Designing a nanobody against a bacterial NlpC/P60 family protein

Target, the NlpC/P60 family protein or one domain of it: MQAVEGAKVDYKDDFSNVRPGDLLFFGEKKISHVAISLGGKDYIHQSGDVHINSFDPNTQNYNEKNHKKLKAVRRFF

Starting nanobody, numbered sequentially like the target: QVQLVESGGGLVQPGRSLRLSCAASGYTLSGEPMAWYRQAPGKQRELVASIFGKGFTYYADSVKGRFTISRDNGKNTVYLQMNSLKPEDTAVYYCNVQLPGYWGQGTQVTVSS

Modelled complex:
């Protein structure tokens, strides 16, 4: 069982539906980067080093580049 | 070609330990973020633990202090050491490589008297 399609998560503007373990897919023309949600707006990923970033623009760990590239949030059952 | 195979599951009593293995073939795990997820009957699949290329680890609150994720790059294998098992840990456990999105078939862990 190689590929399991995840359910689309409607993360809205506030990310209230996003749960820890949901996968975040980033890219422009194609998906080039994946992160693991820590719930809500917080996520962990490896981009060179390991980072914990946020989609909340009022936080020190906000990453605008990643926020603009977010294409999908998927949850696997 | 790419396969992830979980093993090490079983039926155990509460308080006991199990060690799960995730062996990869057709894909080199070194440097890649890897995670263990679990799915209990009737529930959504949830994150248990993650390990990153430099050995940084993350654990869900429900398993922190009891579970340890580790990697053996020479064997192309990721492990999950599960200590002090509880009935609430009963689930199918899956390993995952996020990009390009490979999952194993899962291994059943049952914690019951």
């Amino acid at each position: 069982m190689q590929a399991v399609e995840g359910a689309k998560v409607d993360y809205k503007d506030d990310f209230s539906n996003v749960r820890p373990g949901d996968l975040l897919f980033f890219g422009e023309k194609k998906i080039s980067h994946v992160a693991i949600s820590l719930g809500g707006k917080d996520y962990i990923h490896q981009s060179g080093d390991v980072h914990i970033n946020s989609f909340d623009p009022n936080t020190q760990n906000y990453n605008e580049k990643n926020h603009k590239k977010l294409k999908a949030v998927r949850r696997f059952f | 070609q790419v396969q992830l195979v979980e093993s090490g599951g079983g039926l155990v009593q509460p308080g006991r330990s199990l060690r799960l293995s995730c062996a990869a073939s057709g894909y080199t795990l070194s440097g890649e973020p890897m995670a263990w997820y679990r799915q209990a009957p009737g529930k959504q699949r949830e994150l248990v633990a993650s390990i990153f290329g430099k050995g940084f680890t993350y654990y869900a609150d429900s398993v922190k202090g009891r579970f340890t994720i580790s990697r053996d790059n020479g064997k192309n294998t990721v492990y999950l050491q599960m200590n002090s098992l509880k009935p609430e840990d009963t689930a199918v456990y899956y390993c995952n490589v996020q990009l390009p999105g490979y999952w194993g078939q899962g291994t059943q862990v049952t914690v019951s008297s």

All structures and binding effects described here are inferred by computation, and none has been measured.

Variant 1. F52L+N96R+Y102N alters CDR2 and CDR3 of the starting design, our template, which has no reliable pose from which to read contacts. Compared with the template, this binder shows a predicted loss of affinity. Its own pose is also uncertain, so no contact explains the loss.

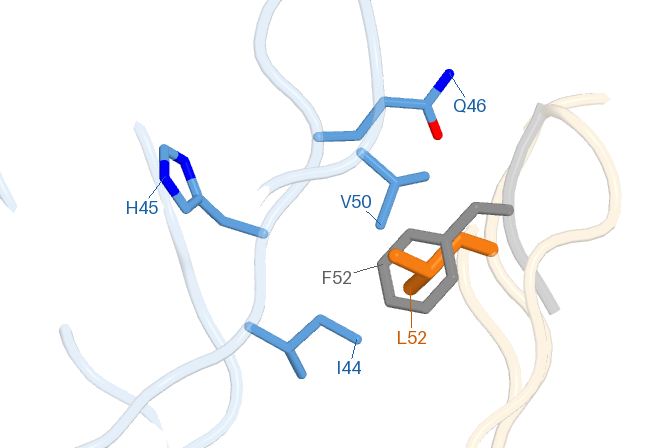
F52L near target Ile44, His45, Gln46 and Val50, with the old side chain gray, the new one orange and target residues blue. Only one of the repeated predictions is pictured each time, with dashes for its possible hydrogen bonds; only those that persist from model to model count as bonds in the text.

Variant 2. F56G+Q98E+P100E removes a CDR2 ring and puts two acids in CDR3, at positions with no known contacts. Basically, the combination pushes predicted binding downward. No dependable pose emerges, and the three effects cannot be separated.

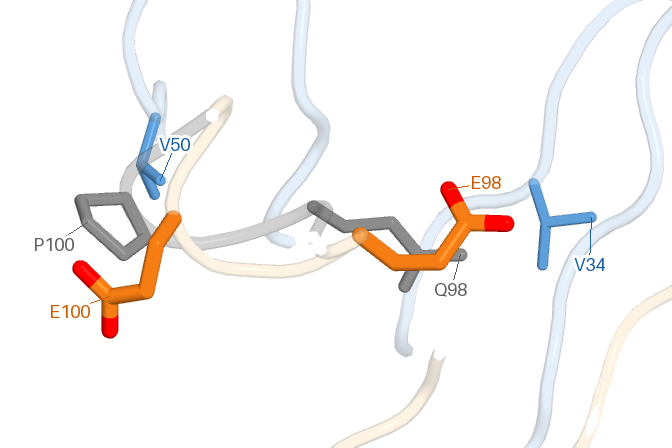
Q98E and P100E near target Val34 and Val50, with the old binder laid onto the new pose.

Variant 3. L29I+F56Y+Q98D makes conservative swaps in CDR1 and CDR2 and adds an acid to CDR3, again with the original contacts unknown. The variant is predicted to bind worse. Its placement remains unresolved, leaving the cause open.

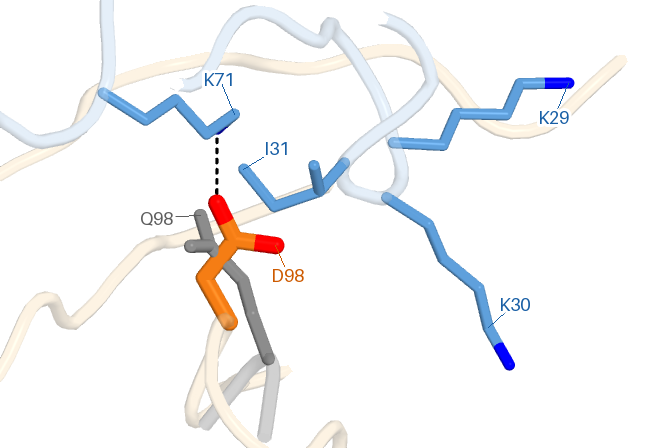
Q98D near target Lys29, Lys30, Ile31 and Lys71, with the old binder laid onto the new pose.

Variant 4. G53R+F56V+Y58L replaces a glycine and two aromatics in CDR2, none with an established partner. Predicted recognition of the target is better, and this becomes the template. A credible pose appears: Arg53 packs against target Gln46, forms a backbone hydrogen bond with it and also bonds to the backbone of target Gly48. Val56 meets target Val50, and Leu58 meets target Leu38. Hydrogen bonds flanked by aliphatic packing plausibly anchor the loop, though no single change can take credit.

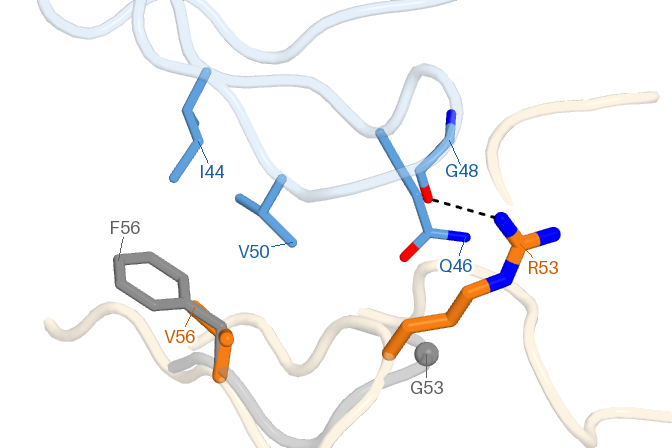
G53R and F56V with target Ile44, Gln46, Gly48 and Val50.

Variant 5. A35V+V56Y+G101D changes Ala35, which has no steady partner, Val56, which rests on target Val50, and Gly101, which grazes target Gln2. The model suggests that affinity ends up far lower. The pose becomes unreliable. Tyrosine may be too bulky beside target Val50, but either other change could be responsible.

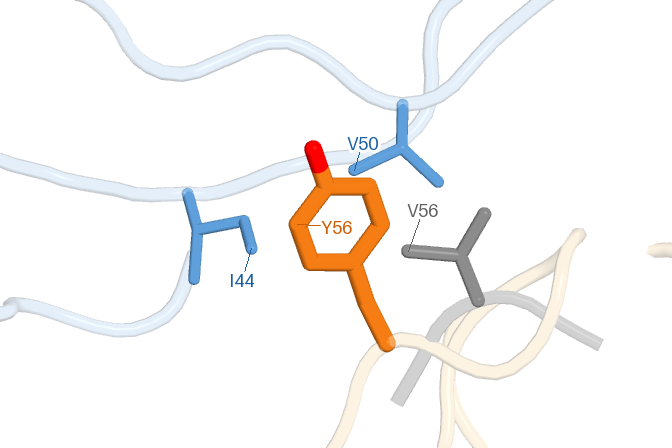
V56Y with target Ile44 and Val50.

Variant 6. E32S+R53S+Q98W replaces Glu32, which brushes target Gln46, Arg53, which bonds to target Gln46 and Gly48, and Gln98, which lies against target Val34 and Ile36. Relative to the template, the binder shows a large predicted loss of affinity. It has no trustworthy pose. Serine may offer too little packing at 53, and tryptophan may crowd the target strand.

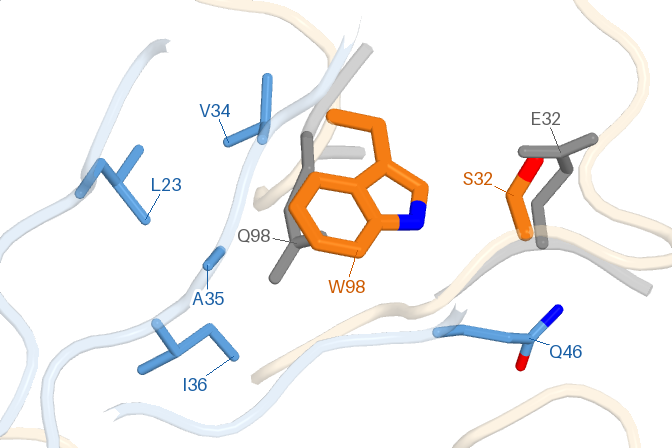
Q98W and E32S with target Leu23, Val34, Ile36 and Gln46.

Variant 7. R53P alone tests the residue that engages target Gln46 and Gly48. This change drives predicted binding sharply downward. No convincing pose remains. Proline lacks an amide hydrogen and restricts the backbone, so it probably disrupts hydrogen bonding to target Gln46 while also giving up arginine's reach.

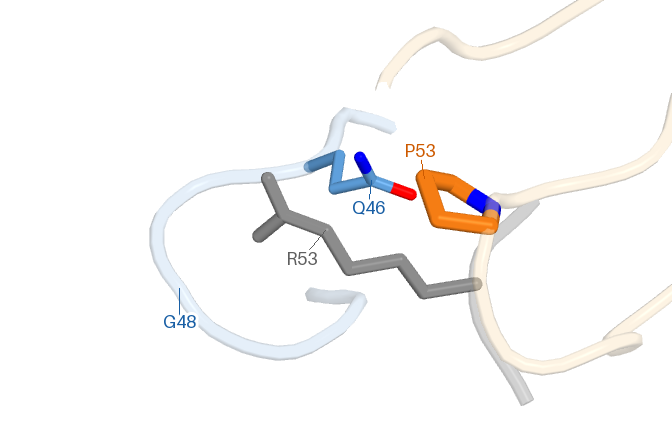
R53P near target Gln46 and Gly48, with the variant laid onto the earlier design's pose.

Variant 8. G31S adds a small side chain in CDR1, where Gly31 makes a backbone hydrogen bond to target Gln46. The variant is predicted to bind about as well, and the template keeps glycine. Ser31 retains the bond, presumably because a main-chain interaction asks little of the side chain.

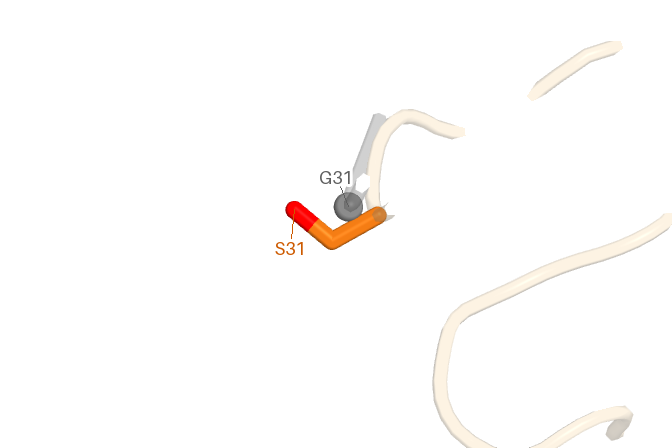
G31S, with no target residue close enough to be drawn.

Variant 9. P33I+F52T+R53T changes Pro33 and Arg53, both against target Gln46, and Phe52, which covers target Ile44, His45 and Val50. Predicted recognition is far poorer. The binder no longer has a well-defined position. Two threonines probably cannot cover the surface that a ring and a long side chain did, although losing proline may also matter.

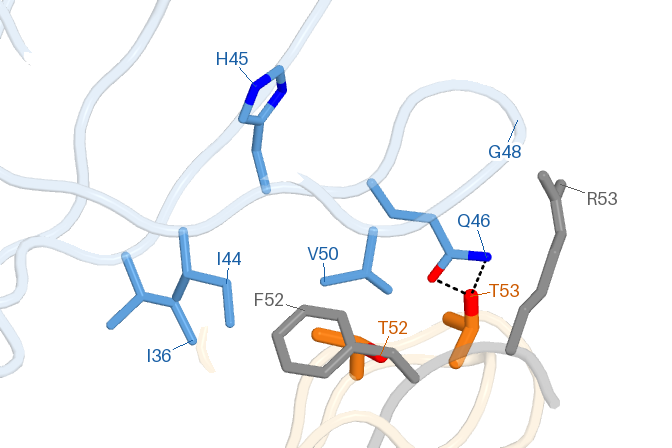
F52T and R53T with target Ile44, His45, Gln46, Gly48 and Val50.

Variant 10. F52L+L58W+N96S replaces Phe52 on target Ile44, His45 and Val50, Leu58 on target Leu38, and Asn96, which skims target Leu23. The model puts affinity far below the template's. Confidence in the pose is lost. Every variant so far that removes the ring at 52 fares worse, suggesting a need for a broad aromatic face, but none isolates that change.

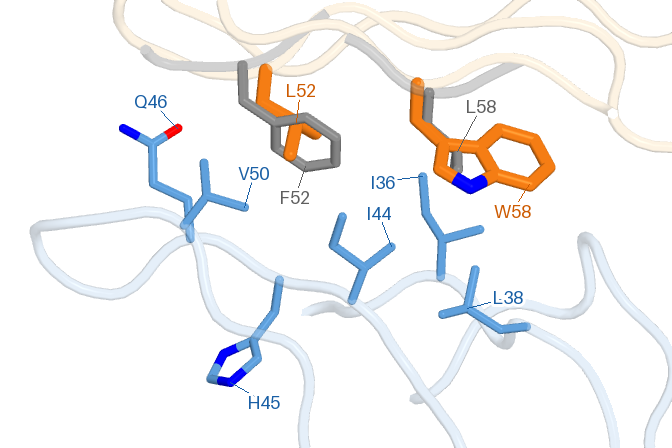
F52L and L58W with target Leu38, Ile44, His45 and Val50.

Variant 11. M34V+F52W+R53I changes Met34, which makes no lasting contact, Phe52 on target Ile44, His45 and Val50, and Arg53 on target Gln46 and Gly48. Against the template, the binder shows a predicted gain in affinity, and all three changes are carried forward. Trp52 keeps the old partners and adds target Ile36 and Gln46. Ile53 preserves the backbone bond and packs against target Gln46 and Asp49, giving up the bond to Gly48. Binder Val34 stays out of contact, Leu58 gains target Ile44, and framework Arg45 loses a hydrogen bond to target Phe77. Wider nonpolar packing likely outweighs the lost bonds, and position 53 evidently need not be charged.

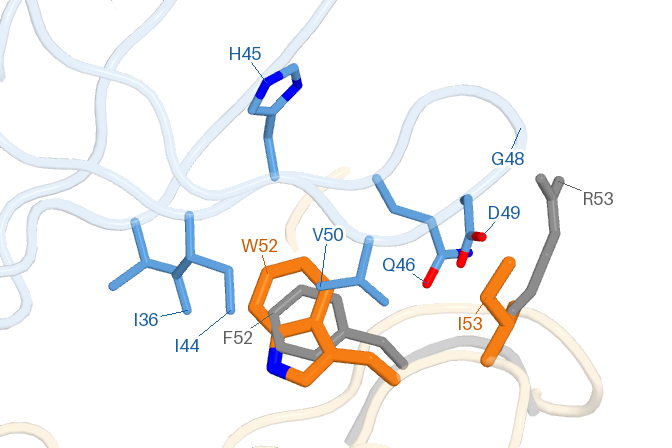
F52W and R53I with target Ile36, Ile44, His45, Gln46, Asp49 and Val50.

Variant 12. N96D puts a charge on a CDR3 residue that only grazes target Leu23. In essence, the change moves predicted binding downward. Asp96 touches that leucine just as lightly, while framework Gln39 and Gln44 lose target Phe77, and Arg45 loses its backbone bond with target Phe76. A carboxylate may be costly beside a nonpolar surface, perhaps shifting the binder.

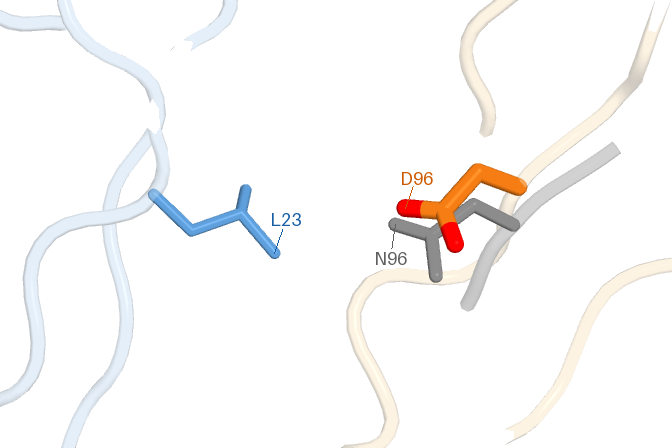
N96D with target Leu23.

Variant 13. Q98G removes the side chain lying against target Val34 and Ile36. The variant is predicted to bind better and becomes the template. Gly98 has no steady contact, but binder Leu99 gains target Ile36 and Pro100 gains target Phe25. Glycine probably lets CDR3 settle so that nonpolar neighbors take over from a polar glutamine. The framework contacts of Gln39 with target Phe77 and Arg45 with target Phe76 disappear here too, so they seem expendable.

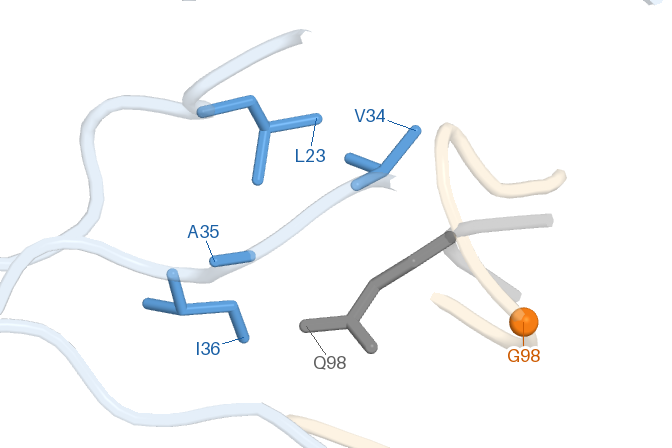
Q98G with target Leu23, Val34, Ala35 and Ile36.

Variant 14. L99F+P100L+Y102W changes Leu99 on target Val34 and Ile36, Pro100 on target Phe25, and Tyr102 on target Gln2. Modelled recognition is much poorer. Phe99 retains only target Val34, while Leu100 and Trp102 find no stable partners. The larger side chains apparently spoil the loop's close fit.

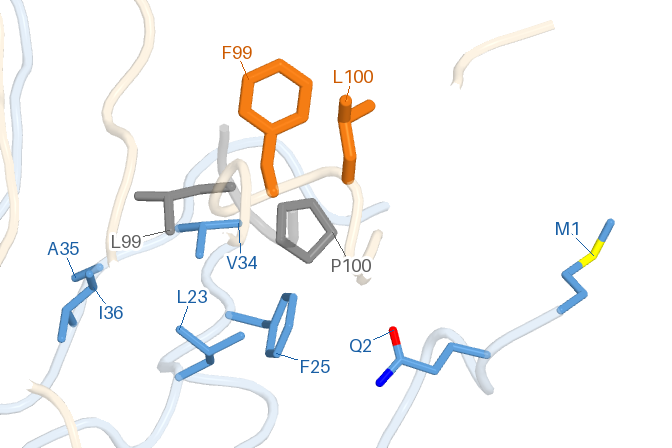
L99F and P100L with target Leu23, Phe25, Val34 and Ile36.

Variant 15. G31A+P33D+L99M alters Gly31 and Pro33, both at target Gln46, and Leu99 on target Val34 and Ile36. The model suggests that this leaves affinity far lower than before. The pose cannot be assigned with confidence. Since position 31 tolerates serine, the likelier causes are an acid replacing proline's ring or the loss of leucine's branched shape.

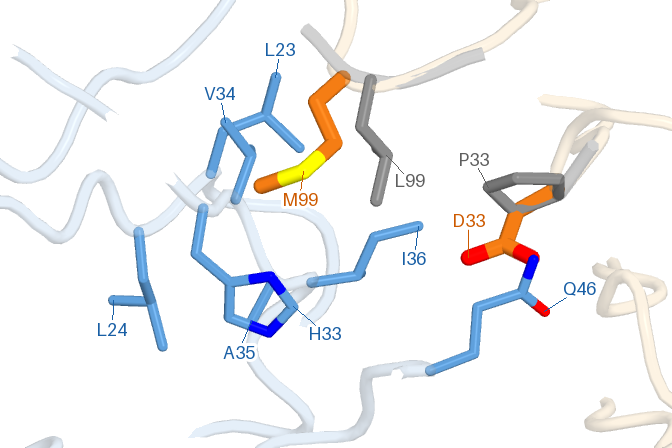
L99M and P33D near target Val34, Ile36 and Gln46, with the variant laid onto the earlier design's pose.

Variant 16. G31N+L99M+P100Y replaces Gly31, bonded to target Gln46, Leu99 on target Val34 and Ile36, and Pro100 on target Phe25. Compared with the template, the binder loses predicted affinity. Asn31 keeps the backbone bond, but Met99 loses target Ile36 and Tyr100 makes no steady contact. As in variant 14, weaker CDR3 packing is the likely cause.

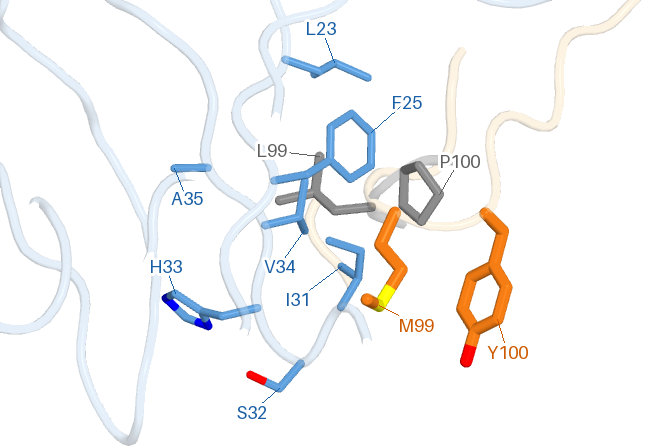
L99M and P100Y with target Leu23, Phe25 and Val34.

Variant 17. L58Y restores the original tyrosine where Leu58 packs against target Ile44. Predicted binding essentially goes nowhere, and leucine stays. Tyr58 leans on target Leu38 instead, apparently trading one hydrophobic contact for a comparable one.

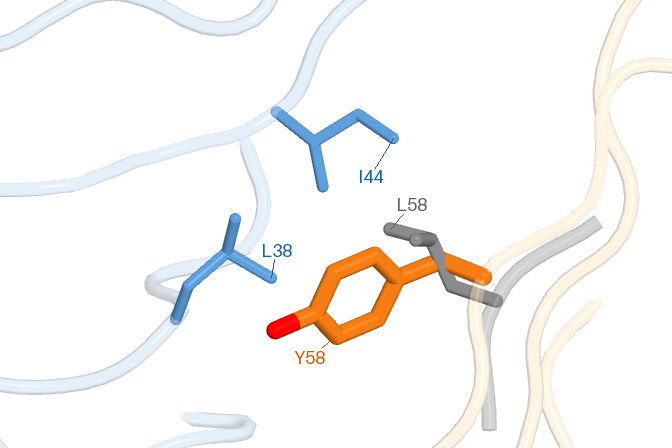
L58Y with target Leu38 and Ile44.

Variant 18. G31D+A35S+G101R changes Gly31, bonded to target Gln46, and Ala35 and Gly101, which lightly touch target Ile36 and Gln2, respectively. The variant is predicted to bind worse. Asp31 and Ser35 keep the same contacts, and Arg101 reaches target Met1. The contacts do not explain the decline.

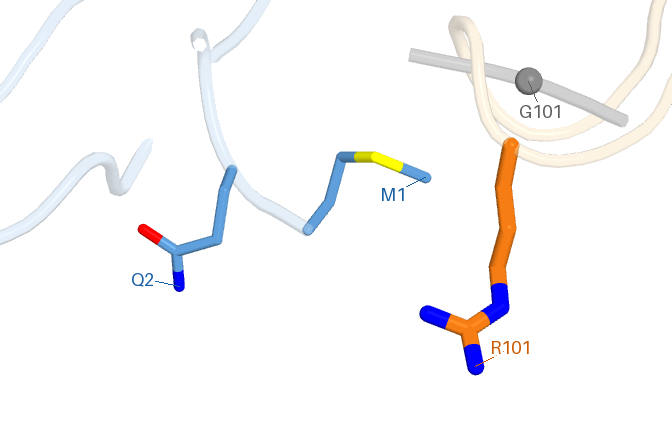
G101R with target Met1 and Gln2.

The best design overall is variant 13, which carries M34V+F52W+G53I+F56V+Y58L+Q98G relative to the start. It is predicted to bind far better than the starting nanobody, with moderate confidence in its interface.

Final sequence: QVQLVESGGGLVQPGRSLRLSCAASGYTLSGEPVAWYRQAPGKQRELVASIWIKGVTLYADSVKGRFTISRDNGKNTVYLQMNSLKPEDTAVYYCNVGLPGYWGQGTQVTVSS

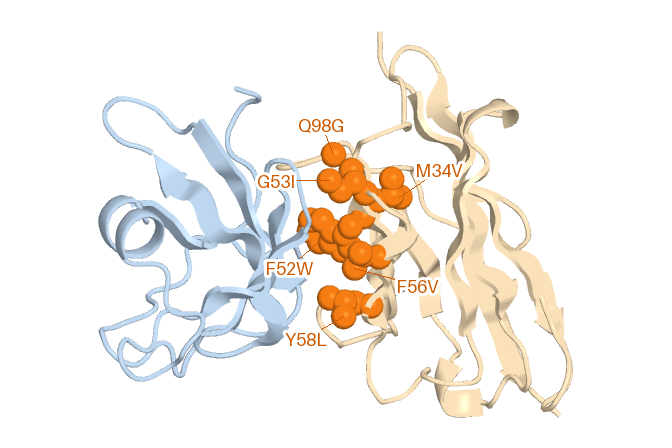
The final complex, with the target pale blue, the binder pale orange and side chains that differ from the start as orange spheres.

What does this target want? The predictions favor nonpolar coverage of its strands, with backbone hydrogen bonds to target Gln46 from binder positions 31 and 53. In CDR2, they favor a large aromatic at 52, with tryptophan spanning target Ile36, Ile44, His45, Gln46 and Val50. Beside it belong a substantial side chain at 53, such as isoleucine or arginine, valine at 56, and leucine or tyrosine at 58. In CDR3, glycine at 98 appears to help Leu99 cover target Val34 and Ile36 and Pro100 meet target Phe25.

Other modelled contacts come from unchanged binder residues: Pro33 packs against target Gln46, Lys54 forms a salt bridge with target Asp49, and Tyr102 meets target Gln2. Framework Tyr37 and Leu47 contact target Gly21, while Gln44, Arg45 and Trp103 together engage target Arg19, Phe76 and Phe77.

The predictions most clearly disfavor proline at 53 and aspartate at 96. With less certainty, because these changes come in groups, they also argue against shrinking 52, serine or threonine at 53, an aromatic at 56, acids or tryptophan at 98, and replacing Pro33, Leu99 or Pro100.